Substitutions in an antibody against a cupin domain protein

The surface covered by this antibody Fv, on a cupin domain-containing protein from Streptosporangiaceae, combined a largely helical hydrophobic patch with an acidic edge. Every structure and every effect on binding described here came from computation, and none was measured.

Target sequence: MVVREAETEILTVAQVTGRLYADSSQVGGALSAQRITLGQGASGASPHHHTRASELFYVLQGAAEILTGDRVLTAEQGDLVVVPPRAVHAFAAAPGTEADLLVVVTPGIERFEYFRQLQRVAKGEAALESILDTQDLYDNHFDENQVWQQHLLRRARPFPVSVSSRGAGEGPGRMSRA

Starting antibody: VH: QVQLQESGPGLVKPSETLSLTCTVSGFFDFYTLLHWVRQAPGKGLEWLGVIRKDGATTYNTPFTSRLTISVDTSKNQFSLKLSSVTAADTAVYYCARSYRGAIDHWGQGTLVTVSS VL: EIVLTQSPDFQSVTPKEKVTITCRASQSVKKYVHWYQQKPDQSPKLLIKHATTLESGIPSRFSGSGSGTDFTLTINSLEAEDAATYYCQQSDTLEWTFGQGTKLEIK

Backbone model:
Amino acid sequence: MVVREAETEILTVAQVTGRLYADSSQVGGALSAQRITLGQGASGASPHHHTRASELFYVLQGAAEILTGDRVLTAEQGDLVVVPPRAVHAFAAAPGTEADLLVVVTPGIERFEYFRQLQRVAKGEAALESILDTQDLYDNHFDENQVWQQHLLRRARPFPVSVSSRGAGEGPGRMSRA
Amino acid sequence: QVQLQESGPGLVKPSETLSLTCTVSGFFDFYTLLHWVRQAPGKGLEWLGVIRKDGATTYNTPFTSRLTISVDTSKNQFSLKLSSVTAADTAVYYCARSYRGAIDHWGQGTLVTVSS
Amino acid sequence: EIVLTQSPDFQSVTPKEKVTITCRASQSVKKYVHWYQQKPDQSPKLLIKHATTLESGIPSRFSGSGSGTDFTLTINSLEAEDAATYYCQQSDTLEWTFGQGTKLEIK
Repeated sequence: MVVREAETEILTVAQVTGRLYADSSQVGGALSAQRITLGQGASGASPHHHTRASELFYVLQGAAEILTGDRVLTAEQGDLVVVPPRAVHAFAAAPGTEADLLVVVTPGIERFEYFRQLQRVAKGEAALESILDTQDLYDNHFDENQVWQQHLLRRARPFPVSVSSRGAGEGPGRMSRA
Repeated sequence: QVQLQESGPGLVKPSETLSLTCTVSGFFDFYTLLHWVRQAPGKGLEWLGVIRKDGATTYNTPFTSRLTISVDTSKNQFSLKLSSVTAADTAVYYCARSYRGAIDHWGQGTLVTVSS
Repeated sequence: EIVLTQSPDFQSVTPKEKVTITCRASQSVKKYVHWYQQKPDQSPKLLIKHATTLESGIPSRFSGSGSGTDFTLTINSLEAEDAATYYCQQSDTLEWTFGQGTKLEIK
């Protein structure tokens, strides 16, 4: 099987571009593959885990920050990061750089429609809850993670506001393709 | 921590445009939505609309012809413009943040009075 | 548009009693109903999210139940500070809606 880049389906959510290469059914369940391109410093997937699959990130260009379990790693061009089943992970382009990633999940998850739905939600064409409804279907389970949340706050631009009165705690990281 | 602060004029003349800005601190992701909600004196909460970080909006249907919500992520701000106001638009206006469907943070609210 | 209808509109209540407020949606909203408390001259405050999940920092006397079209907020042992107006809100659709509110006052 050969998938030509020019023939891939391209999906864009803000500064994140996904190219859909192989869905699980096209390769007998062995894997699924996409290319994720992050604009400078852009967030990719929010914290989540898979119950049965490993997720592989290979850095084609630039650098990415990747949450793996309880810490954040920097992966640079040529690096390979593998996240085992049930390990919480998230990623973003490193500050000041873009990131271009080959992402492979094995065994495969039939999830091209998941990525299409993310784009519909981003365009305001579908409710956000349509993604939350399908966590079991796509084996993509969202987690709250304080390590990642604090990491993202430290890299955000300063924002001078009063701290004298507050509601609930801080929000989690950005969700996108995993 | 997440904080929201409304700013703008508290008095607007009839037929003019009500304009408010919300300054937001904290983290935004794909699941984070930014809302305007109002409450007329003695009345209930009325959802006006929502904006995503990338600018996609949904408005409460009665307001679609008069309402504009916009975001400037470089300034961590989003804004409300409501055109052709009348006395019926006198209310406390809240900016708010939701995460995964629940509005977990609210601004303190700002009273806007529409009067001559 | 999804209409949320709360019941009752108003209730005068005695401390330490159990109070139940209902919210009925005009069509299924699955579990995507959230409950808010608003005291006079204050912003609303999230109590319950996704029908049943208690927000961090909210007293355990508050609980939520239901799914589909029928939802309930329960205050198991009312305290004087619970005098407030309560709202349900749905997030299942692109346009969000609030219920009309339920005002609780102390006898």

Residues were numbered sequentially along each chain, without an antibody numbering scheme. In the starting model, heavy Phe30 and Tyr31 covered target Leu118, Val121, Ala122, Leu128, Leu132 and Phe142. At the acidic edge, light Ser91 hydrogen-bonded to target Glu129, while light Lys30 and Tyr32 engaged target Asp133. Each round was compared with the parent, the best design up to that point.

Round 1 made the substitution heavy D29Q in CDR-H1, and predicted affinity fell sharply. The aspartate had rested against target Arg174, whereas the variant could not be placed reliably on the target. Glutamine is longer and neutral, so losing a negative charge near the arginine may have mattered. The starting design remained the parent.

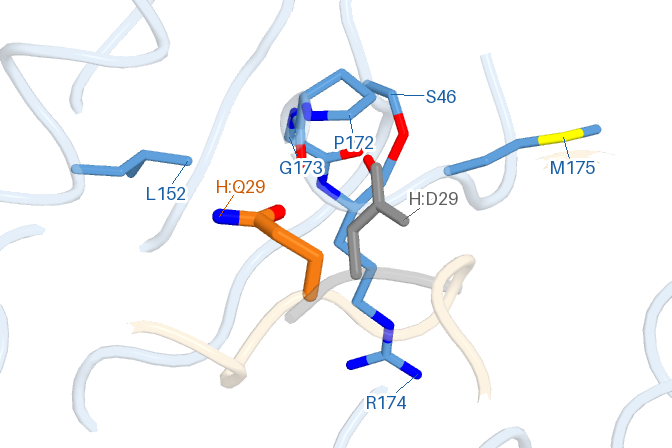
Heavy D29Q is overlaid on the parent's pose near target Ser46 and Arg174, with the old side chain gray, the new one orange and target residues blue. Each close-up shows one of several predicted models, with close polar atoms joined by dashes; the text follows the consensus of the predictions, so the two can differ.

Round 2 tried light S91D in CDR-L3, and predicted affinity dropped steeply. The serine had hydrogen-bonded to target Glu129, and no dependable binding geometry emerged for its replacement. An aspartate facing a glutamate would probably have turned that hydrogen bond into repulsion.

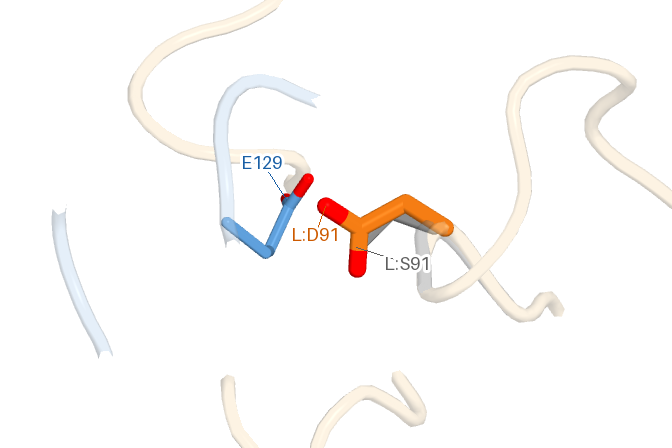
Light S91D is overlaid on the parent's pose beside target Glu129.

Round 3 combined heavy Y99F in CDR-H3 with light L94F in CDR-L3, for a large fall in predicted affinity. Heavy Tyr99 had lacked a consistent partner, while light Leu94 had lain against target Ala126 and Ala127. A rigid ring may have fitted that loop poorly, but the variant's placement was uncertain and neither substitution could be blamed alone.

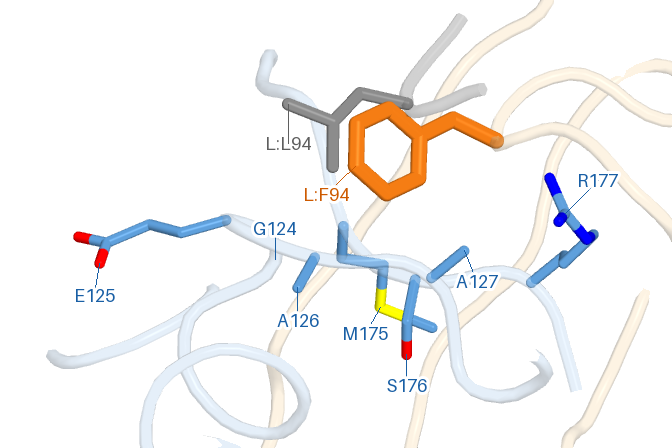
Light L94F is shown with target Ala126 and Ala127.

Round 4 introduced heavy R97Y at the base of CDR-H3, and predicted affinity rose. Neither side chain made lasting contact with the target, but the antibody shifted and heavy Tyr31 reached target Ile131. The benefit was probably indirect, with a neutral ring supporting the loops differently from a charged arginine. This variant became the parent.

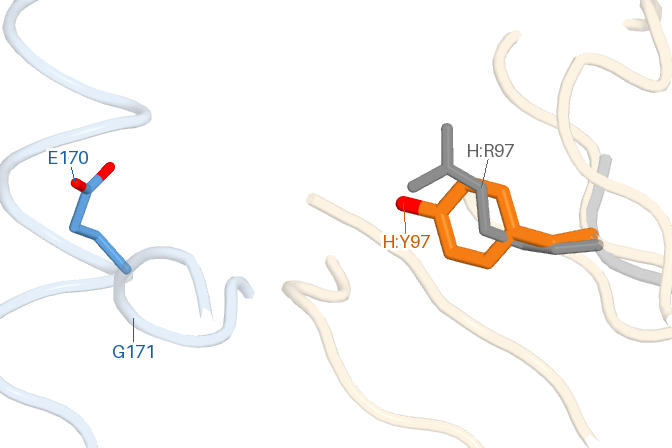
Heavy R97Y is shown with target Glu170 and Gly171.

In round 5, heavy Y99F on its own lowered predicted affinity. Removing the hydroxyl ended a glancing contact with target Ser46, and the antibody moved. So faint a contact explained little, although the result showed that a peripheral residue could matter.

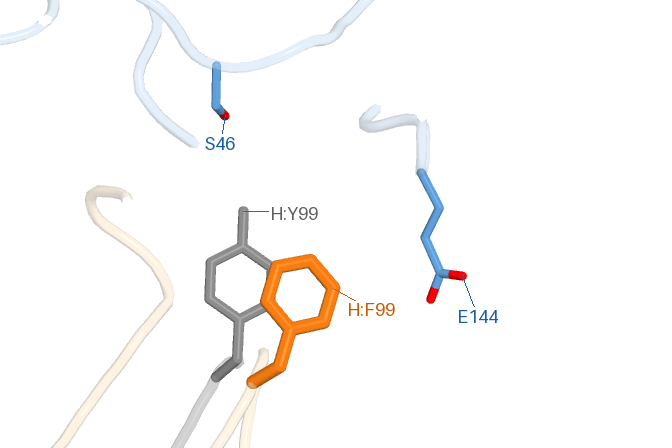
Heavy Y99F is shown with target Ser46 and Glu144.

Round 6 tested heavy F30V in CDR-H1, which left predicted affinity about the same. The phenylalanine had spanned target Leu118, Val121, Ala122 and Leu128, while the smaller valine reached only Ala122. As the antibody resettled, heavy Tyr31 exchanged target Ile131 for Leu118 and a hydrogen bond to Tyr114, and heavy Arg52 met target Gly124. These neighbors may have compensated for the missing ring. The parent was kept.

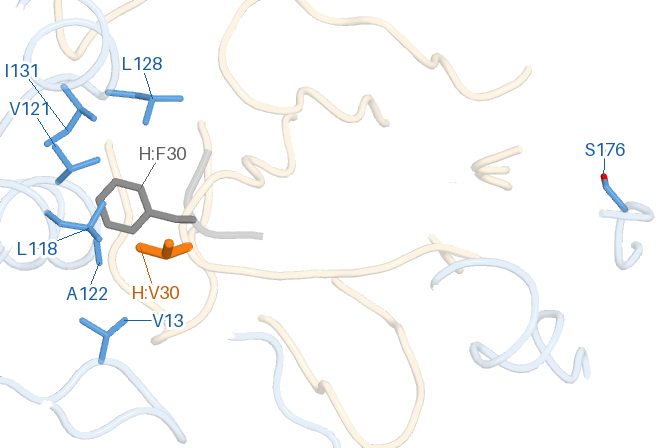
Heavy F30V is shown among target Leu118, Val121, Ala122 and Leu128.

Round 7 paired heavy F27Y in CDR-H1 with heavy R100S in CDR-H3, and predicted affinity fell far below the parent's. The ring at heavy 27 moved from target Gln149 and Leu153 to Leu152. Heavy Arg100 had pressed against target Leu132 and Phe142, but serine only grazed the surface. Heavy Tyr31 also lost target Ile131, though light Tyr32 gained a hydrogen bond to the backbone of target Asp133. Lost bulk at heavy 100 was a plausible cause, inseparable here from the added hydroxyl at heavy 27.

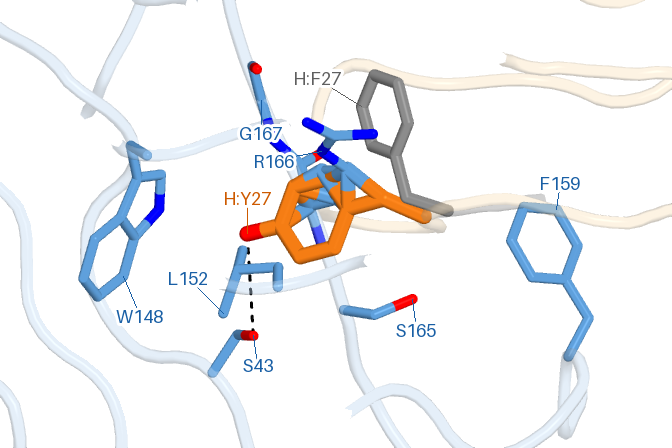
Heavy F27Y is shown with target Trp148, Leu152 and Phe159.

Round 8 paired heavy K53E in CDR-H2 with heavy R100Y, and predicted affinity increased. Heavy Lys53 had no regular partner, whereas glutamate formed a salt bridge with target Arg174. Heavy Tyr100 kept the arginine's contacts with target Leu132 and Phe142 and added Glu144. In the adjusted pose, heavy Tyr99 also met target Glu144, and heavy Leu33 replaced heavy Phe30 on target Leu128. Either the complementary charge or an aromatic face on hydrophobic residues could have helped. Both substitutions joined heavy R97Y in the parent.

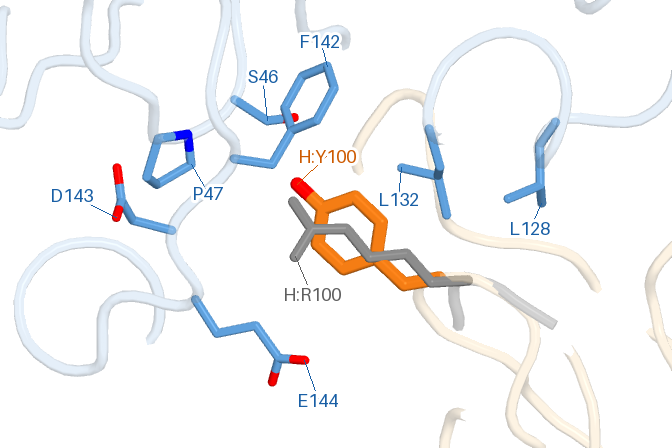
Heavy R100Y is shown with target Leu132, Phe142 and Glu144.

With light Y32R in CDR-L1 and light L94G in round 9, predicted affinity fell heavily. Light Tyr32 had covered target Glu129, Leu132 and Asp133, hydrogen-bonding to the last. Arginine made a salt bridge to target Asp133 and lay along Ala127, Glu129 and Ser130, leaving Leu132. Light Gly94 lost target Ala126, and several heavy-chain contacts rearranged. The new charge pair apparently could not offset the combined loss of packing and glycine's added flexibility.

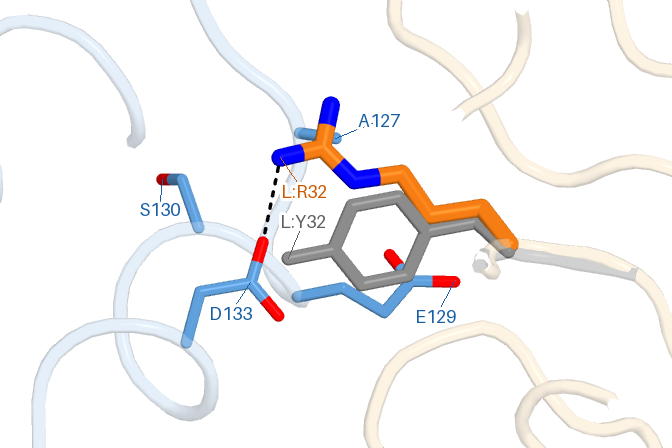
Light Y32R is shown near target Glu129 and Asp133, with the parent overlaid on the variant's pose.

Round 10 brought together heavy R52W in CDR-H2 and light S91H, and predicted affinity declined. Heavy Arg52 had only brushed target Val121 and Ala122, while tryptophan settled against Val121, Lys123 and Gly124. Light His91 kept the hydrogen bond to target Glu129. Light Asp92 gained a backbone hydrogen bond to that glutamate but also brought its own negative charge close, and heavy Leu33 lost target Leu128. Those costs may have outweighed the added packing, though neither substitution was tested alone.

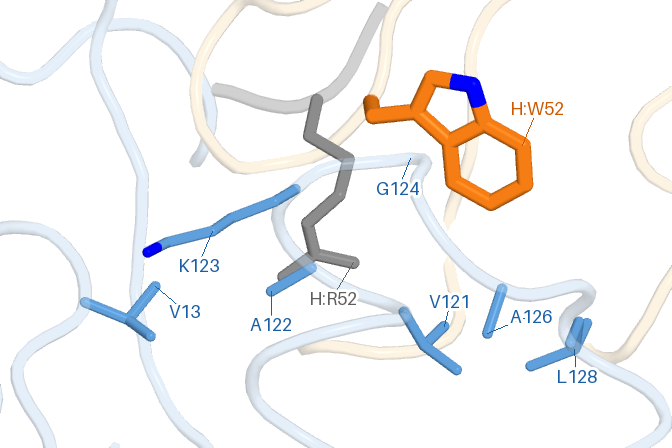
Heavy R52W is shown with target Val121, Lys123 and Gly124.

Heavy L33I in CDR-H1 and heavy Y99K, tried in round 11, reduced predicted affinity. Heavy Leu33 had touched target Leu128 and heavy Tyr99 target Glu144, but neither replacement held a contact. Heavy Tyr100 lost target Glu144 too, and heavy Phe27 lost target Gln149. Isoleucine's different branching may have shortened its reach, and the lysine formed no salt bridge despite its complementary charge.

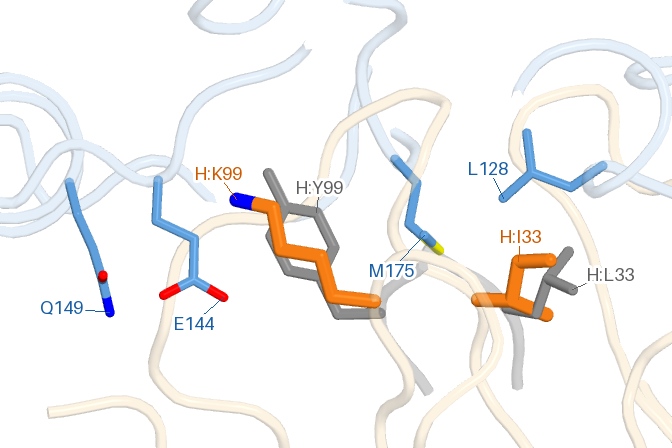
Heavy Y99K and L33I are shown with target Leu128 and Glu144.

Round 12 made heavy Y31L, and predicted affinity held roughly steady. Leucine kept the tyrosine's contacts with target Ser46 and Phe142 and traded Ile131 for Leu128, amid gains and losses elsewhere. A smaller nonpolar side chain seemed adequate for this mostly hydrophobic site, but it was not carried forward.

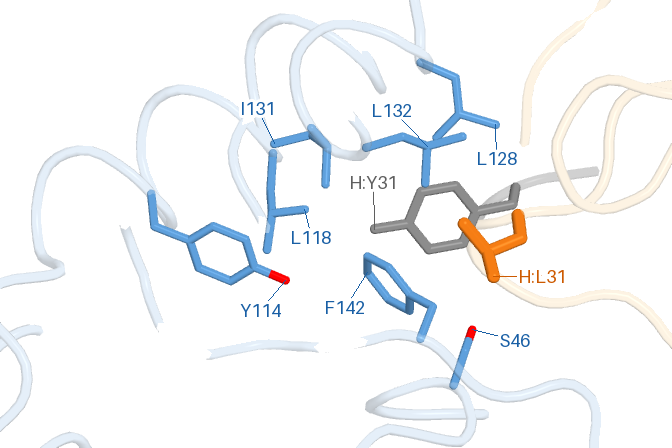
Heavy Y31L is shown among target Ser46, Leu128, Ile131 and Phe142.

After heavy G101L in CDR-H3 in round 13, predicted affinity fell. Glycine had skimmed target Leu128 and Glu129, whereas leucine pressed on both and on Leu132. The antibody moved and gained two hydrogen bonds to the target backbone, but light Ser91 lost its bond to target Glu129 and heavy Leu33 left target Leu128. The added bulk probably displaced useful interactions.

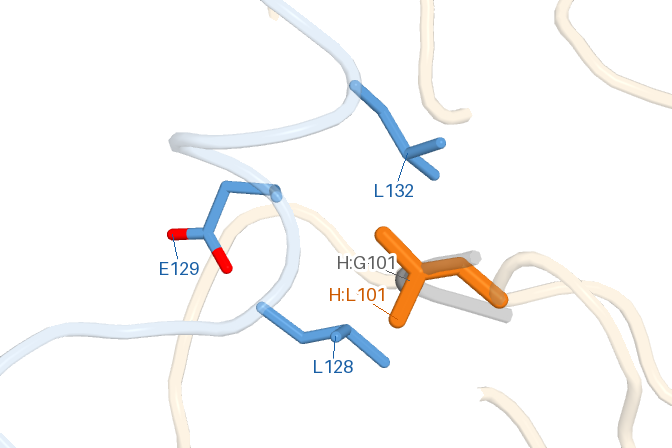
Heavy G101L is shown with target Leu128, Glu129 and Leu132.

Round 14 tested heavy D29E, with predicted affinity essentially unchanged. Glutamate preserved the hydrogen bond that the aspartate now made to target Ser46 and added one between its backbone and that of target Ser176, while heavy Leu33 lost target Leu128. Set beside heavy D29Q, this suggested that charge mattered more than length, although the parents differed. The aspartate was retained.

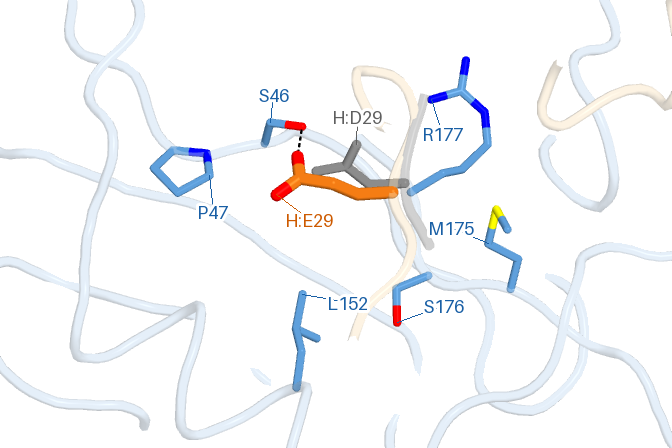
Heavy D29E is shown with target Ser46 and Ser176.

Light L94I in round 15 made no appreciable difference to predicted affinity. Leucine had touched target Ala126, and isoleucine reached Ala127 as well. This loop seemed to accept either aliphatic shape, and the parent stayed as it was.

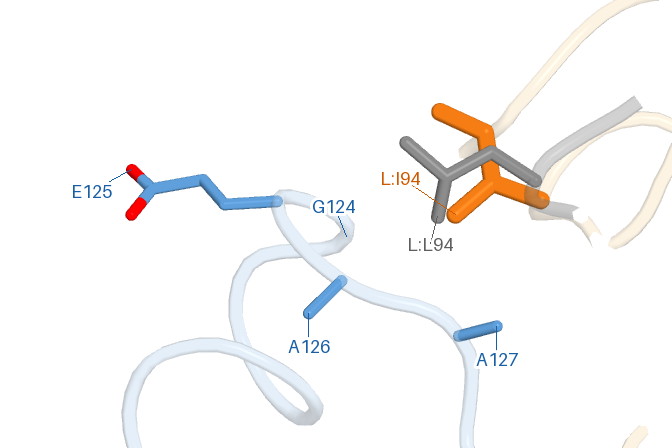
Light L94I is shown beside target Ala126 and Ala127.

Round 16 made heavy Y31F, and predicted affinity rose. Phenylalanine kept target Ser46, Ile131 and Phe142 and added Leu128 and Leu132, while heavy Phe30 moved from target Ala122 to Ile131. Without its hydroxyl, the ring probably sat more comfortably in the hydrophobic patch, covering more of it than leucine had. This variant became the parent.

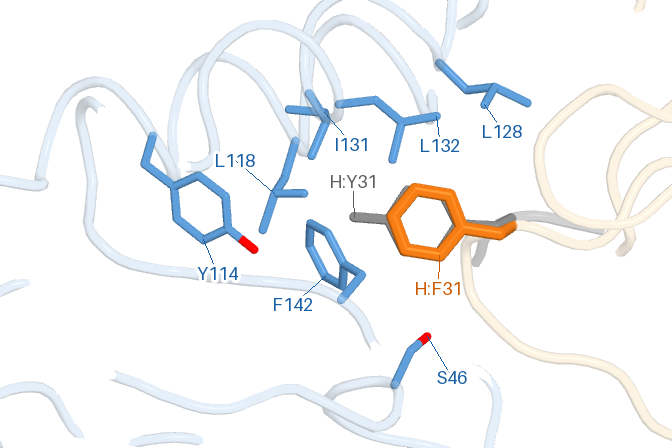
Heavy Y31F is shown among target Leu128, Ile131, Leu132 and Phe142.

Round 17 tried heavy G101E, which lowered predicted affinity. Where glycine had made only faint contact, glutamate lay against target Leu128, Glu129 and Leu132 and hydrogen-bonded to the Glu129 backbone. However, both it and light Asp92 sat near that residue's negative charge, while heavy Phe31 lost target Ile131 and heavy Leu33 lost target Leu128. Since neutral leucine had also been unfavorable, crowding was the likely shared cause, perhaps compounded here by repulsion.

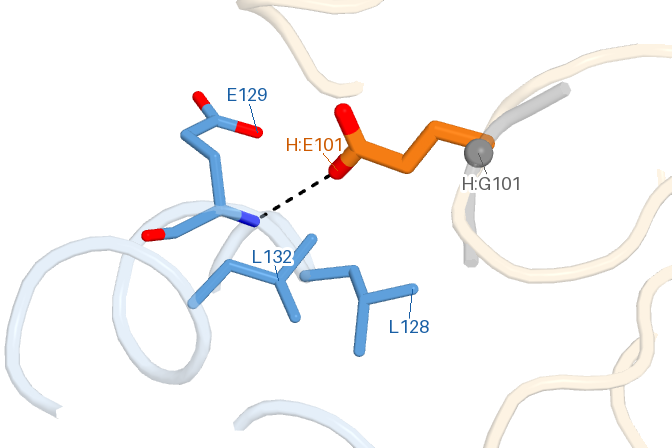
Heavy G101E is shown with target Leu128, Glu129 and Leu132.

The best design came from round 16 and carried heavy Y31F, K53E, R97Y and R100Y with an unchanged light chain. Its predicted affinity was far above that of the starting antibody, and its interface was modelled with confidence.

Final antibody: VH: QVQLQESGPGLVKPSETLSLTCTVSGFFDFFTLLHWVRQAPGKGLEWLGVIREDGATTYNTPFTSRLTISVDTSKNQFSLKLSSVTAADTAVYYCAYSYYGAIDHWGQGTLVTVSS VL: EIVLTQSPDFQSVTPKEKVTITCRASQSVKKYVHWYQQKPDQSPKLLIKHATTLESGIPSRFSGSGSGTDFTLTINSLEAEDAATYYCQQSDTLEWTFGQGTKLEIK

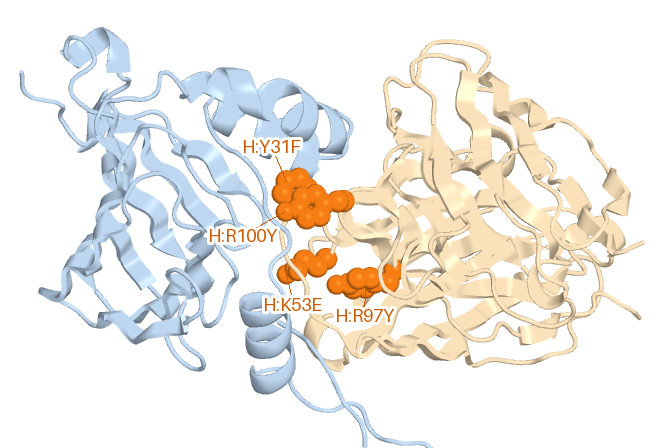
The whole final complex is shown with the target pale blue, the antibody pale orange and the side chains that differ from the start as orange spheres.

Overall, the predictions favored nonpolar and aromatic side chains over the target's hydrophobic patch. Phenylalanine was the best residue tried at heavy 31, against target Leu128, Ile131, Leu132 and Phe142, with heavy Leu33 and Tyr100 sharing that surface. Heavy Phe30 extended the coverage, though valine was tolerated in an earlier parent, and heavy Phe27 covered target Leu152 and Leu153. Tyrosine was preferred at heavy 97 and 99, and an acid at heavy 29. Heavy Glu53 and Tyr100 were supported only as a pair, and the salt bridge to target Arg174 was not among the final contacts.

At the acidic edge, the predictions favored keeping hydrogen-bond donors and positive charge: light Ser91 for target Glu129, light Lys30 and Tyr32 for target Asp133, and light Lys49 for target Glu144. Leucine or isoleucine suited light 94. The predictions weighed against an acid facing target Glu129, against bulk in place of heavy Gly101 and, less certainly, against very small residues at heavy 100 or light 94. Extra contacts that displaced existing ones were no guarantee of higher predicted affinity.